Q: The target is an archaeal restriction endonuclease: MRRTDPGERWGDVVADSDATAAEYRDRGWTAVAAHPGDVNPVADAARVDVLLPGSEFEEANALVGDAEIDAVRVYAAAGEGVEYRLVVAEDDDAAVAVCVPTYLGTDEFEVLRAAADAAGALTVRLRPLDDRDVVEIDVTDPAVFFDEPADA

The starting design is a 75-residue minibinder: MRLIVEDEDGDEVAVLIELEPVDDDRYRPAIHVRAPGASPSEGVFWVSFDNKGLTLEELEEELRRAIRSWKRLRR

Modelled complex:
């Protein structure tokens, strides 16, 4: 049975994440595209937890552990009852990028939006299975993660 | 701003771009891409937000990226 249903467009969003990382590499950057196992909103902490395979977590940690994230870009798409957000964290000085595709059911997305708006921030937390370390990407303006053009 | 542009394959796409100034010479873009003539509800959005915003040079590449992403996601 399905463990979590990320919806019909997840494969395409993950492929877009892979392509985005490849575009960074073509510019001479070091980039990793994460392949999350689970994506869990933690609304009362204004946070989304993204579970990664241990090797991908180690790659992401190596890049952002020594880097100072100075830009976060978010690409948005939607499917039937699912909101997709591809989060790209950059450190331009170090020429590194971490691409993190996420999915949230529409109801969970709206609860998280309300909590992040109230907190004035959203945290994207990368986690390995063994939960020894975390990598946090701070989205200091929640609108970066949640907004989309009205009536576009 | 609403445009009809050609992608790298010569296919026409409808693009809506809105730019919000966020710093000197930097903008937060919102980019919507869809097939020409499609309703907005049939479109796919790729919106690029950036904590410090994009320069105009970065915006050009972001638009190309948004169109490529749309092509991967269209059905």
């Amino acid at each position: 049975m399905r463990r979590t249903d990320p919806g019909e467009r997840w494969g395409d969003v993950v492929a877009d994440s892979d392509a985005t990382a490849a575009e960074y590499r073509d510019r001479g950057w070091t980039a990793v595209a994460a392949h999350p196992g689970d994506v869990n909103p933690v609304a009362d902490a204004a946070r989304v937890d993204v579970l990664l395979p241990g090797s991908e977590f180690e790659e992401a940690n190596a890049l952002v552990g020594d880097a100072e994230i100075d830009a976060v870009r978010v690409y948005a798409a939607a499917g039937e009852g699912v909101e997709y957000r591809l989060v790209v964290a950059e450190d331009d000085d170090a020429a590194v990028a971490v691409c993190v595709p996420t999915y949230l059911g529409t109801d969970e997305f709206e609860v998280l939006r309300a909590a992040a708006d109230a907190a004035g921030a959203l945290t994207v937390r990368l986690r390995p299975l063994d939960d020894r370390d975390v990598v946090e990407i701070d989205v200091t303006d929640p609108a970066v993660f949640f907004d989309e053009p009205a009536d576009a | 701003m609403r445009l009809i542009v050609e992608d790298e394959d010569g296919d026409e796409v409808a693009v809506l771009i809105e730019l919000e100034p966020v710093d000197d010479d930097r903008y937060r873009p919102a980019i919507h891409v869809r097939a020409p003539g499609a309703s907005p509800s049939e479109g796919v959005f790729w919106v690029s937000f950036d904590n410090k915003g994009l320069t105009l040079e970065e915006l050009e590449e972001e638009l190309r990226r948004a169109i490529r992403s749309w092509k991967r996601l269209r059905r």

Where do they meet?

A: The binder's helix lies against a largely acidic helical surface of the target, including Asp12, Val13, Asp16 and Glu23, and reaches Arg73 and Tyr75 on a target strand. Other binder segments touch the target's Asp70, Asp141 and C-terminal tail. All structures and outcomes here are computed, not measured.

Q: Each candidate is made from the parent, the best design so far. Is binding lost with glutamate in place of Phe49?

A: No, it's predicted to be roughly preserved, and the parent stays. Phe49, on the binder's fourth strand, only grazes the target. Glutamate hydrogen-bonds to target Thr140 and pairs backbones with target Val72, but the pose shifts and the new contacts bring no net advantage.

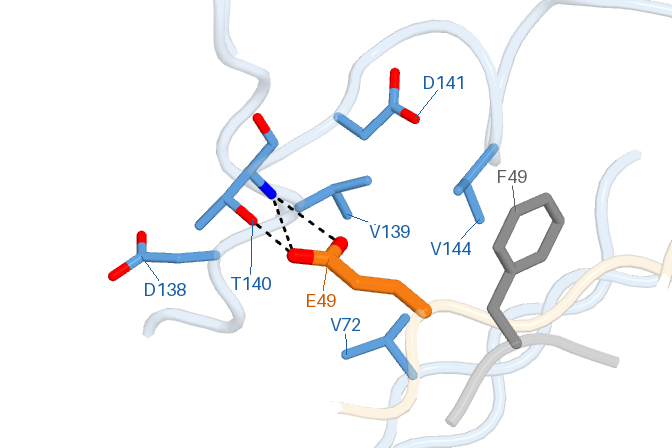
Glutamate (orange) in place of Phe49 (gray) near target Val72, Thr140 and Val144 (blue), with the old binder overlaid on the new pose. Dashes in these pictures mark polar contacts in a single prediction; the description keeps to bonds found in a majority of the models.

Q: Would lysines in place of both Leu73 and Arg75 mature affinity?

A: No, they erode predicted affinity. In the parent, helix residue Leu73 rests against target Asp12 and Val13, while the binder's terminal Arg75 forms a salt bridge with that aspartate. The candidate has no reliable pose. Losing leucine's nonpolar packing may matter, but neither swap is tested alone.

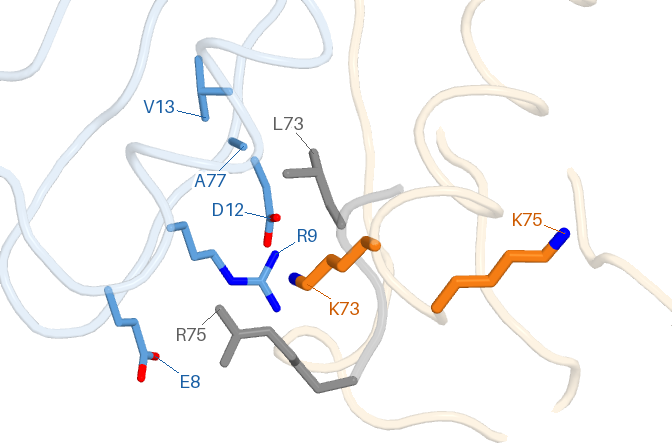
Lysines in place of Leu73 and Arg75, overlaid on the parent's pose near target Arg9, Asp12 and Val13.

Q: What are glutamine in place of Val44 and arginine in place of Leu73 likely to do to binding?

A: Likely diminish it greatly, with no dependable pose predicted. The binder's loop residue Val44 makes little contact, so suspicion falls on again putting a charge beside target Val13, though the glutamine could contribute.

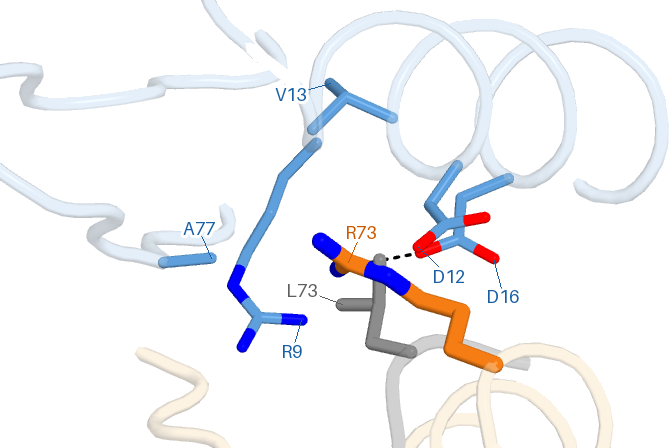
Arginine in place of Leu73, near target Asp12, Val13 and Asp16.

Q: Compared with the parent, does proline in place of Arg72 improve binding?

A: No, predicted binding declines sharply. The binder's Arg72 forms a salt bridge with target Asp16. Proline removes the charge and probably distorts the helix, and the candidate can't be placed with confidence.

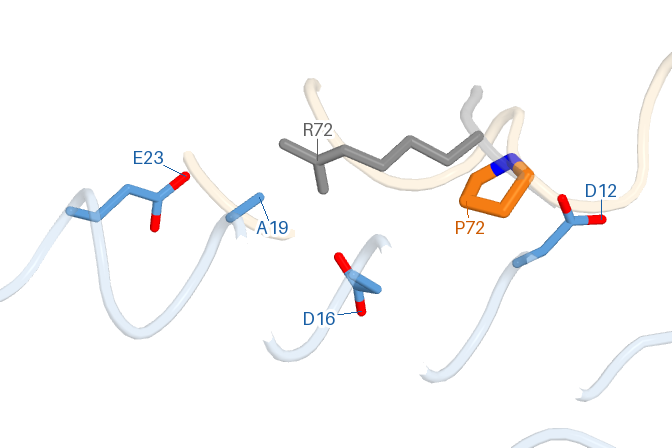
Proline in place of Arg72, overlaid on the parent's pose near target Asp16, Ala19 and Glu23.

Q: Is binding lost with tryptophan in place of Glu62?

A: Yes, modelled binding declines. From the binder's helix, Glu62 makes a salt bridge to target Arg73 and a hydrogen bond to target Tyr75. A bulky neutral ring presumably can't replace that pairing, though its own placement is uncertain.

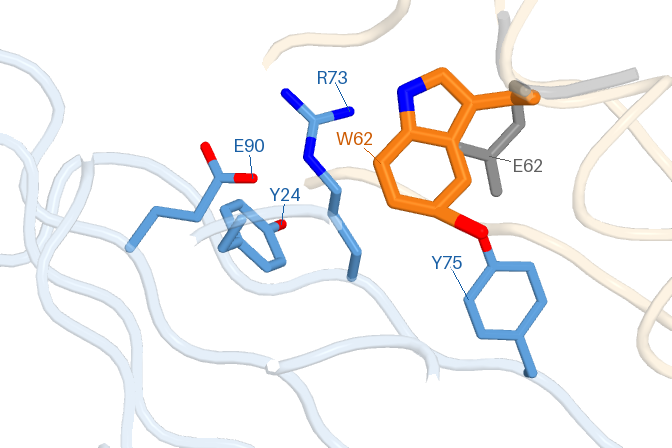
Tryptophan in place of Glu62, near target Arg73 and Tyr75.

Q: Would arginine in place of Lys52, with phenylalanine in place of Arg72, count as affinity-maturing?

A: No, computed affinity erodes, and no clear pose emerges. The parent's loop residue Lys52 pairs with target Asp70, and its Arg72 with target Asp16. Arginine keeps the first charge while phenylalanine removes the second, making it the likelier cause.

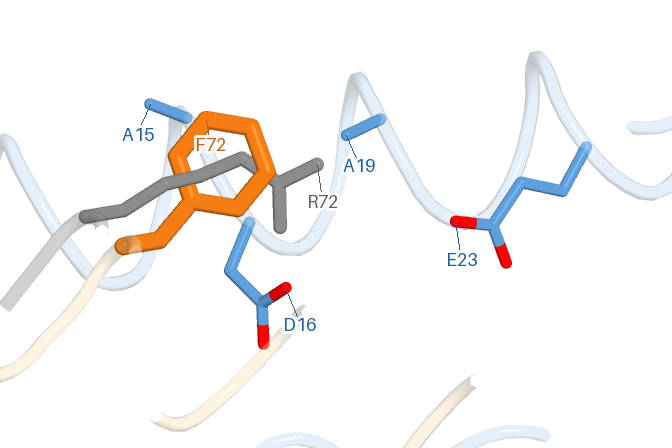
Phenylalanine in place of Arg72, near target Asp16, Ala19 and Glu23.

Q: What's aspartate in place of Phe49 likely to do?

A: Likely diminish binding, the predictions say. Phenylalanine only brushes target Val72, Arg73 and Val144, and the candidate lacks a trustworthy pose. Since glutamate is tolerated here, charge alone can't explain it; aspartate's shorter reach or poorer fit in strands might.

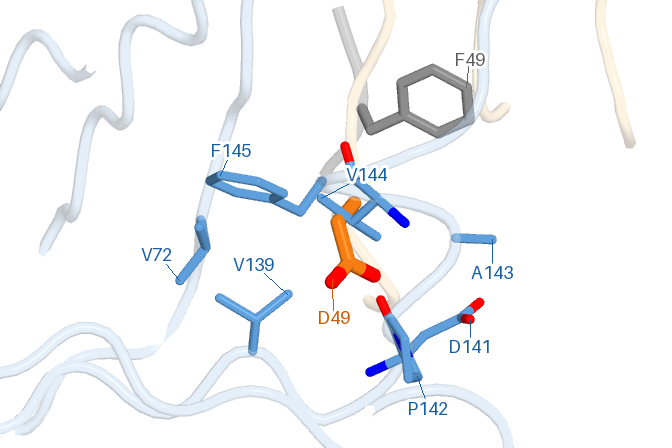
Aspartate in place of Phe49, overlaid on the parent's pose near target Val72, Asp141 and Val144.

Q: Does binding improve on the parent's with arginines in place of Ser69 and Lys71?

A: No, predicted binding is on a par, so the starting design remains the parent. On the binder's helix, Ser69 hydrogen-bonds to target Asp16. Arginine makes that a salt bridge and also reaches target Thr20 and Tyr75, while binder position 71 has no steady contact either way. The contacts don't explain the lack of gain.

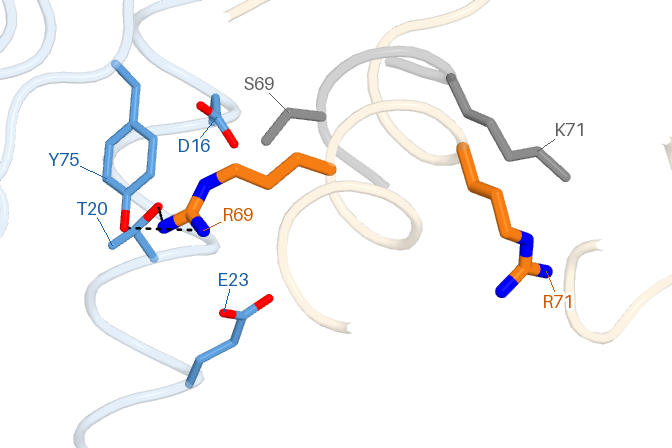
Arginines in place of Ser69 and Lys71, with target Asp16, Thr20 and Tyr75.

Q: Is binding lost with arginine in place of Ser48?

A: No, a large gain is predicted, and this becomes the parent. Serine, on the fourth strand, hardly meets the target. Arginine pairs backbones with target Val74, lies against target Val144 and Asp147, and hydrogen-bonds to the latter's backbone. The binder's Arg2, Glu18 and Ala30 also engage the target's tail, although Lys52 loses its salt bridge. The long side chain plausibly helps anchor the two strands together.

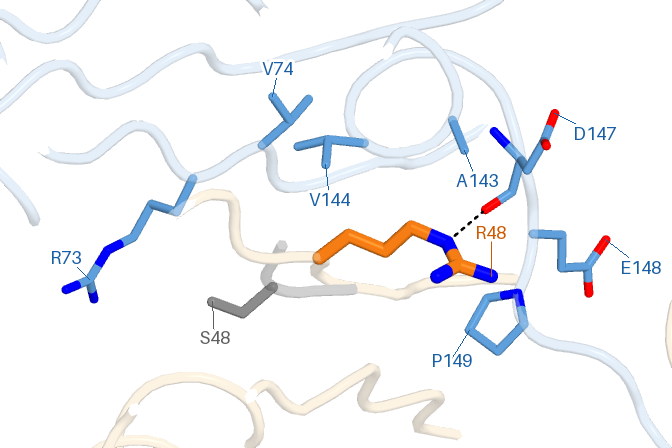
Arginine in place of Ser48, near target Val74, Val144 and Asp147.

Q: Would histidines in place of Arg65 and Arg72 mature affinity?

A: No, they severely erode expected affinity and leave the pose unresolved. Both helix arginines form salt bridges with target Glu23, and Arg72 also with target Asp16. Histidine, shorter and mostly neutral, probably can't sustain these.

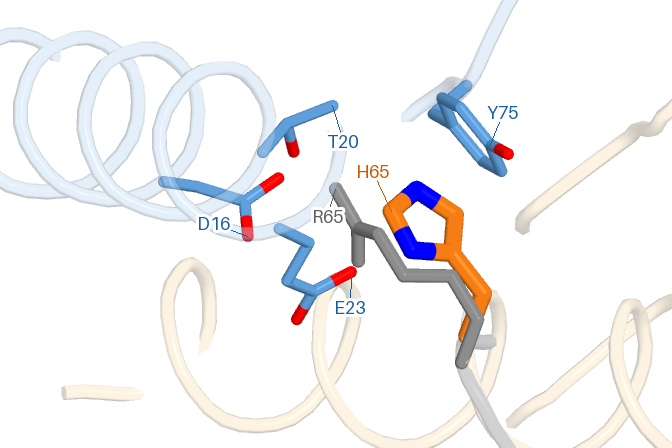
Histidine in place of Arg65, near target Thr20, Glu23 and Tyr75.

Q: What's histidine in place of Trp46 likely to do?

A: Likely diminish binding steeply, as modelled. Trp46, on the fourth strand, pairs backbones with target Ala76 and nestles among target Arg85 and Phe146 through Pro149. Histidine merely skims target Val74 and Tyr75, and other tail contacts vanish too. The large ring appears to hold this region together.

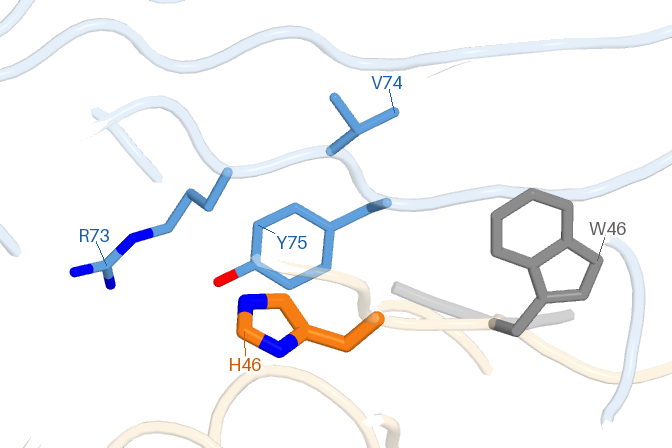
Histidine in place of Trp46 near target Val74 and Tyr75, with the old binder overlaid on the new pose.

Q: Against the parent, do leucine in place of Val44 and lysine in place of Ser69 improve binding?

A: Yes, predicted binding improves, and both carry forward. Lysine turns serine's hydrogen bond with target Asp16 into a salt bridge, hydrogen-bonds to target Thr20 and leans on target Tyr75. Leucine, like valine, scarcely makes contact. Lysine looks the likelier contributor, but it isn't isolated, and arginine makes similar contacts in an earlier candidate without a gain.

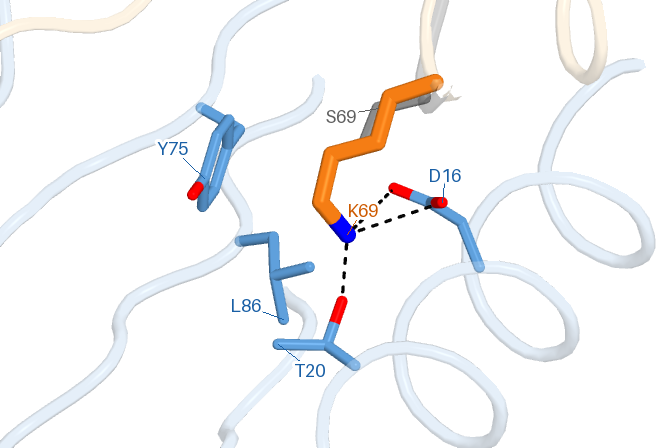
Lysine in place of Ser69, near target Asp16, Thr20 and Tyr75.

Q: Is binding lost with aspartate in place of Glu18 and serine in place of Lys69?

A: Yes, computed binding declines. Glu18, on the binder's second strand, touches target Pro149 and hydrogen-bonds to the backbone of target Ala150; the shorter aspartate does neither. Serine gives up the salt bridge to target Asp16 and the bond to Thr20. Either loss could be responsible.

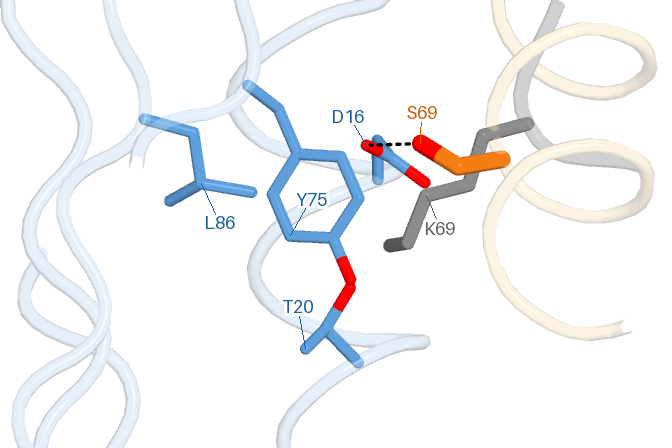
Serine in place of Lys69, near target Asp16, Thr20 and Tyr75.

Q: Would valine in place of Arg2, with tyrosine in place of His32, be affinity-maturing?

A: No, predicted affinity erodes badly. Both sit on binder strands. Arg2 has only a glancing contact in this parent, and tyrosine meets target Pro149 just as histidine does. The binder's Glu18 and Ala30 lose hold of the tail, however, suggesting indirect damage.

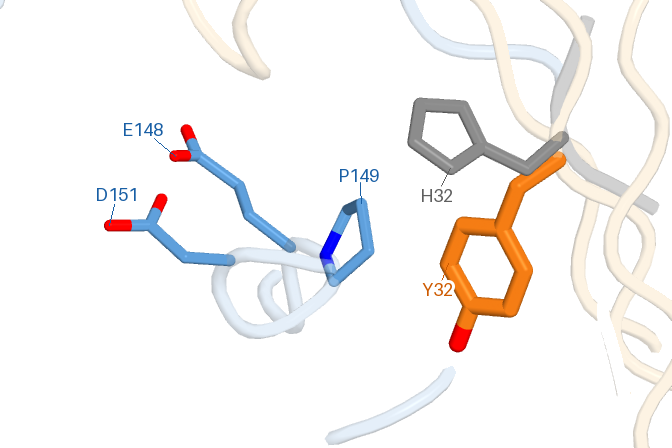
Tyrosine in place of His32, near target Glu148, Pro149 and Asp151.

Q: What's leucine in place of Asp50 likely to do?

A: Likely weaken predicted binding a great deal. Asp50, on the fourth strand, pairs backbones with target Val72 and hydrogen-bonds to target Thr140. Leucine makes no lasting contact, and the binder's Trp46 and Arg48 lose their backbone pairing. Binder Phe45 pairs with target Ala76 instead, suggesting the strand slips out of register.

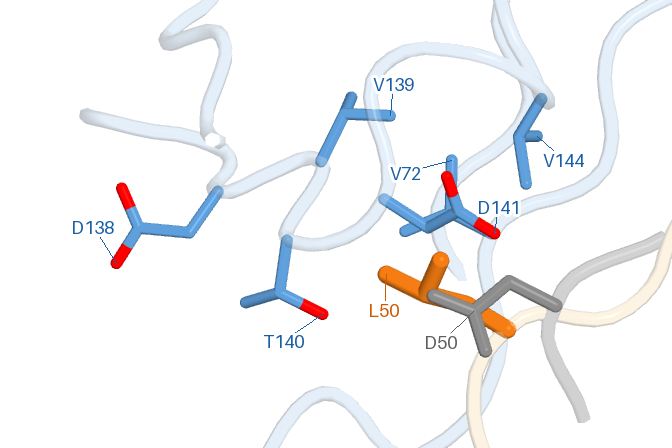
Leucine in place of Asp50, with target Val72, Thr140 and Val144.

Q: Compared with the parent, do tyrosine in place of Leu73 and asparagine in place of Arg75 improve binding?

A: Yes, modelled binding improves, and both are kept. Tyrosine retains leucine's contacts, reaches target Ala77 and hydrogen-bonds to target Asp16. Asparagine gives up the salt bridge to target Asp12, and binder Arg72 loses its bridge to Asp16 while packing more broadly. A ring with a polar tip may suit this partly nonpolar, partly acidic patch, though the swaps aren't separated.

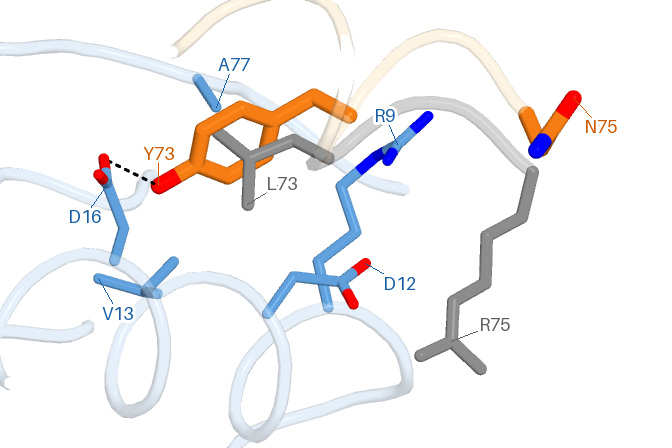
Tyrosine in place of Leu73 and asparagine in place of Arg75, with target Asp12, Val13, Asp16 and Ala77.

Q: Which design is best overall?

A: That candidate, predicted to bind far better than the start. It carries Leu44, Arg48, Lys69, Tyr73 and Asn75: MRLIVEDEDGDEVAVLIELEPVDDDRYRPAIHVRAPGASPSEGLFWVRFDNKGLTLEELEEELRRAIRKWKRYRN

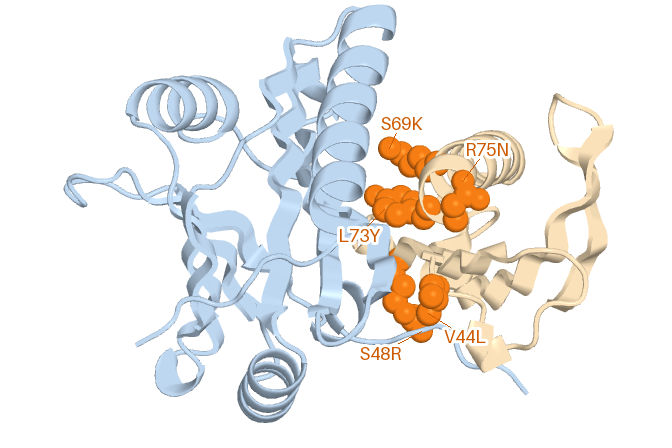
The final complex, with the target pale blue, the binder pale orange and the changed side chains as orange spheres.

Q: What does this target want from a binder?

A: The predictions favor a binder strand paired with the target's Val72, Val74 and Ala76. On the binder, that means a large aromatic at 46, a long arginine at 48 and a hydrogen-bonding aspartate at 50, with Glu18 reaching the target's tail.

Along the binder's helix, they favor positive side chains at 65, 69 and 72 facing target Asp16 and Glu23, an acid at 62 facing target Arg73, and an uncharged packing residue such as tyrosine at 73. They disfavor proline at 72, tryptophan at 62, histidine at 46, aspartate at 49 and leucine at 50. Judging only from paired swaps, they also disfavor adding positive charge at 73 or replacing the helix arginines at 65 and 72 with rings.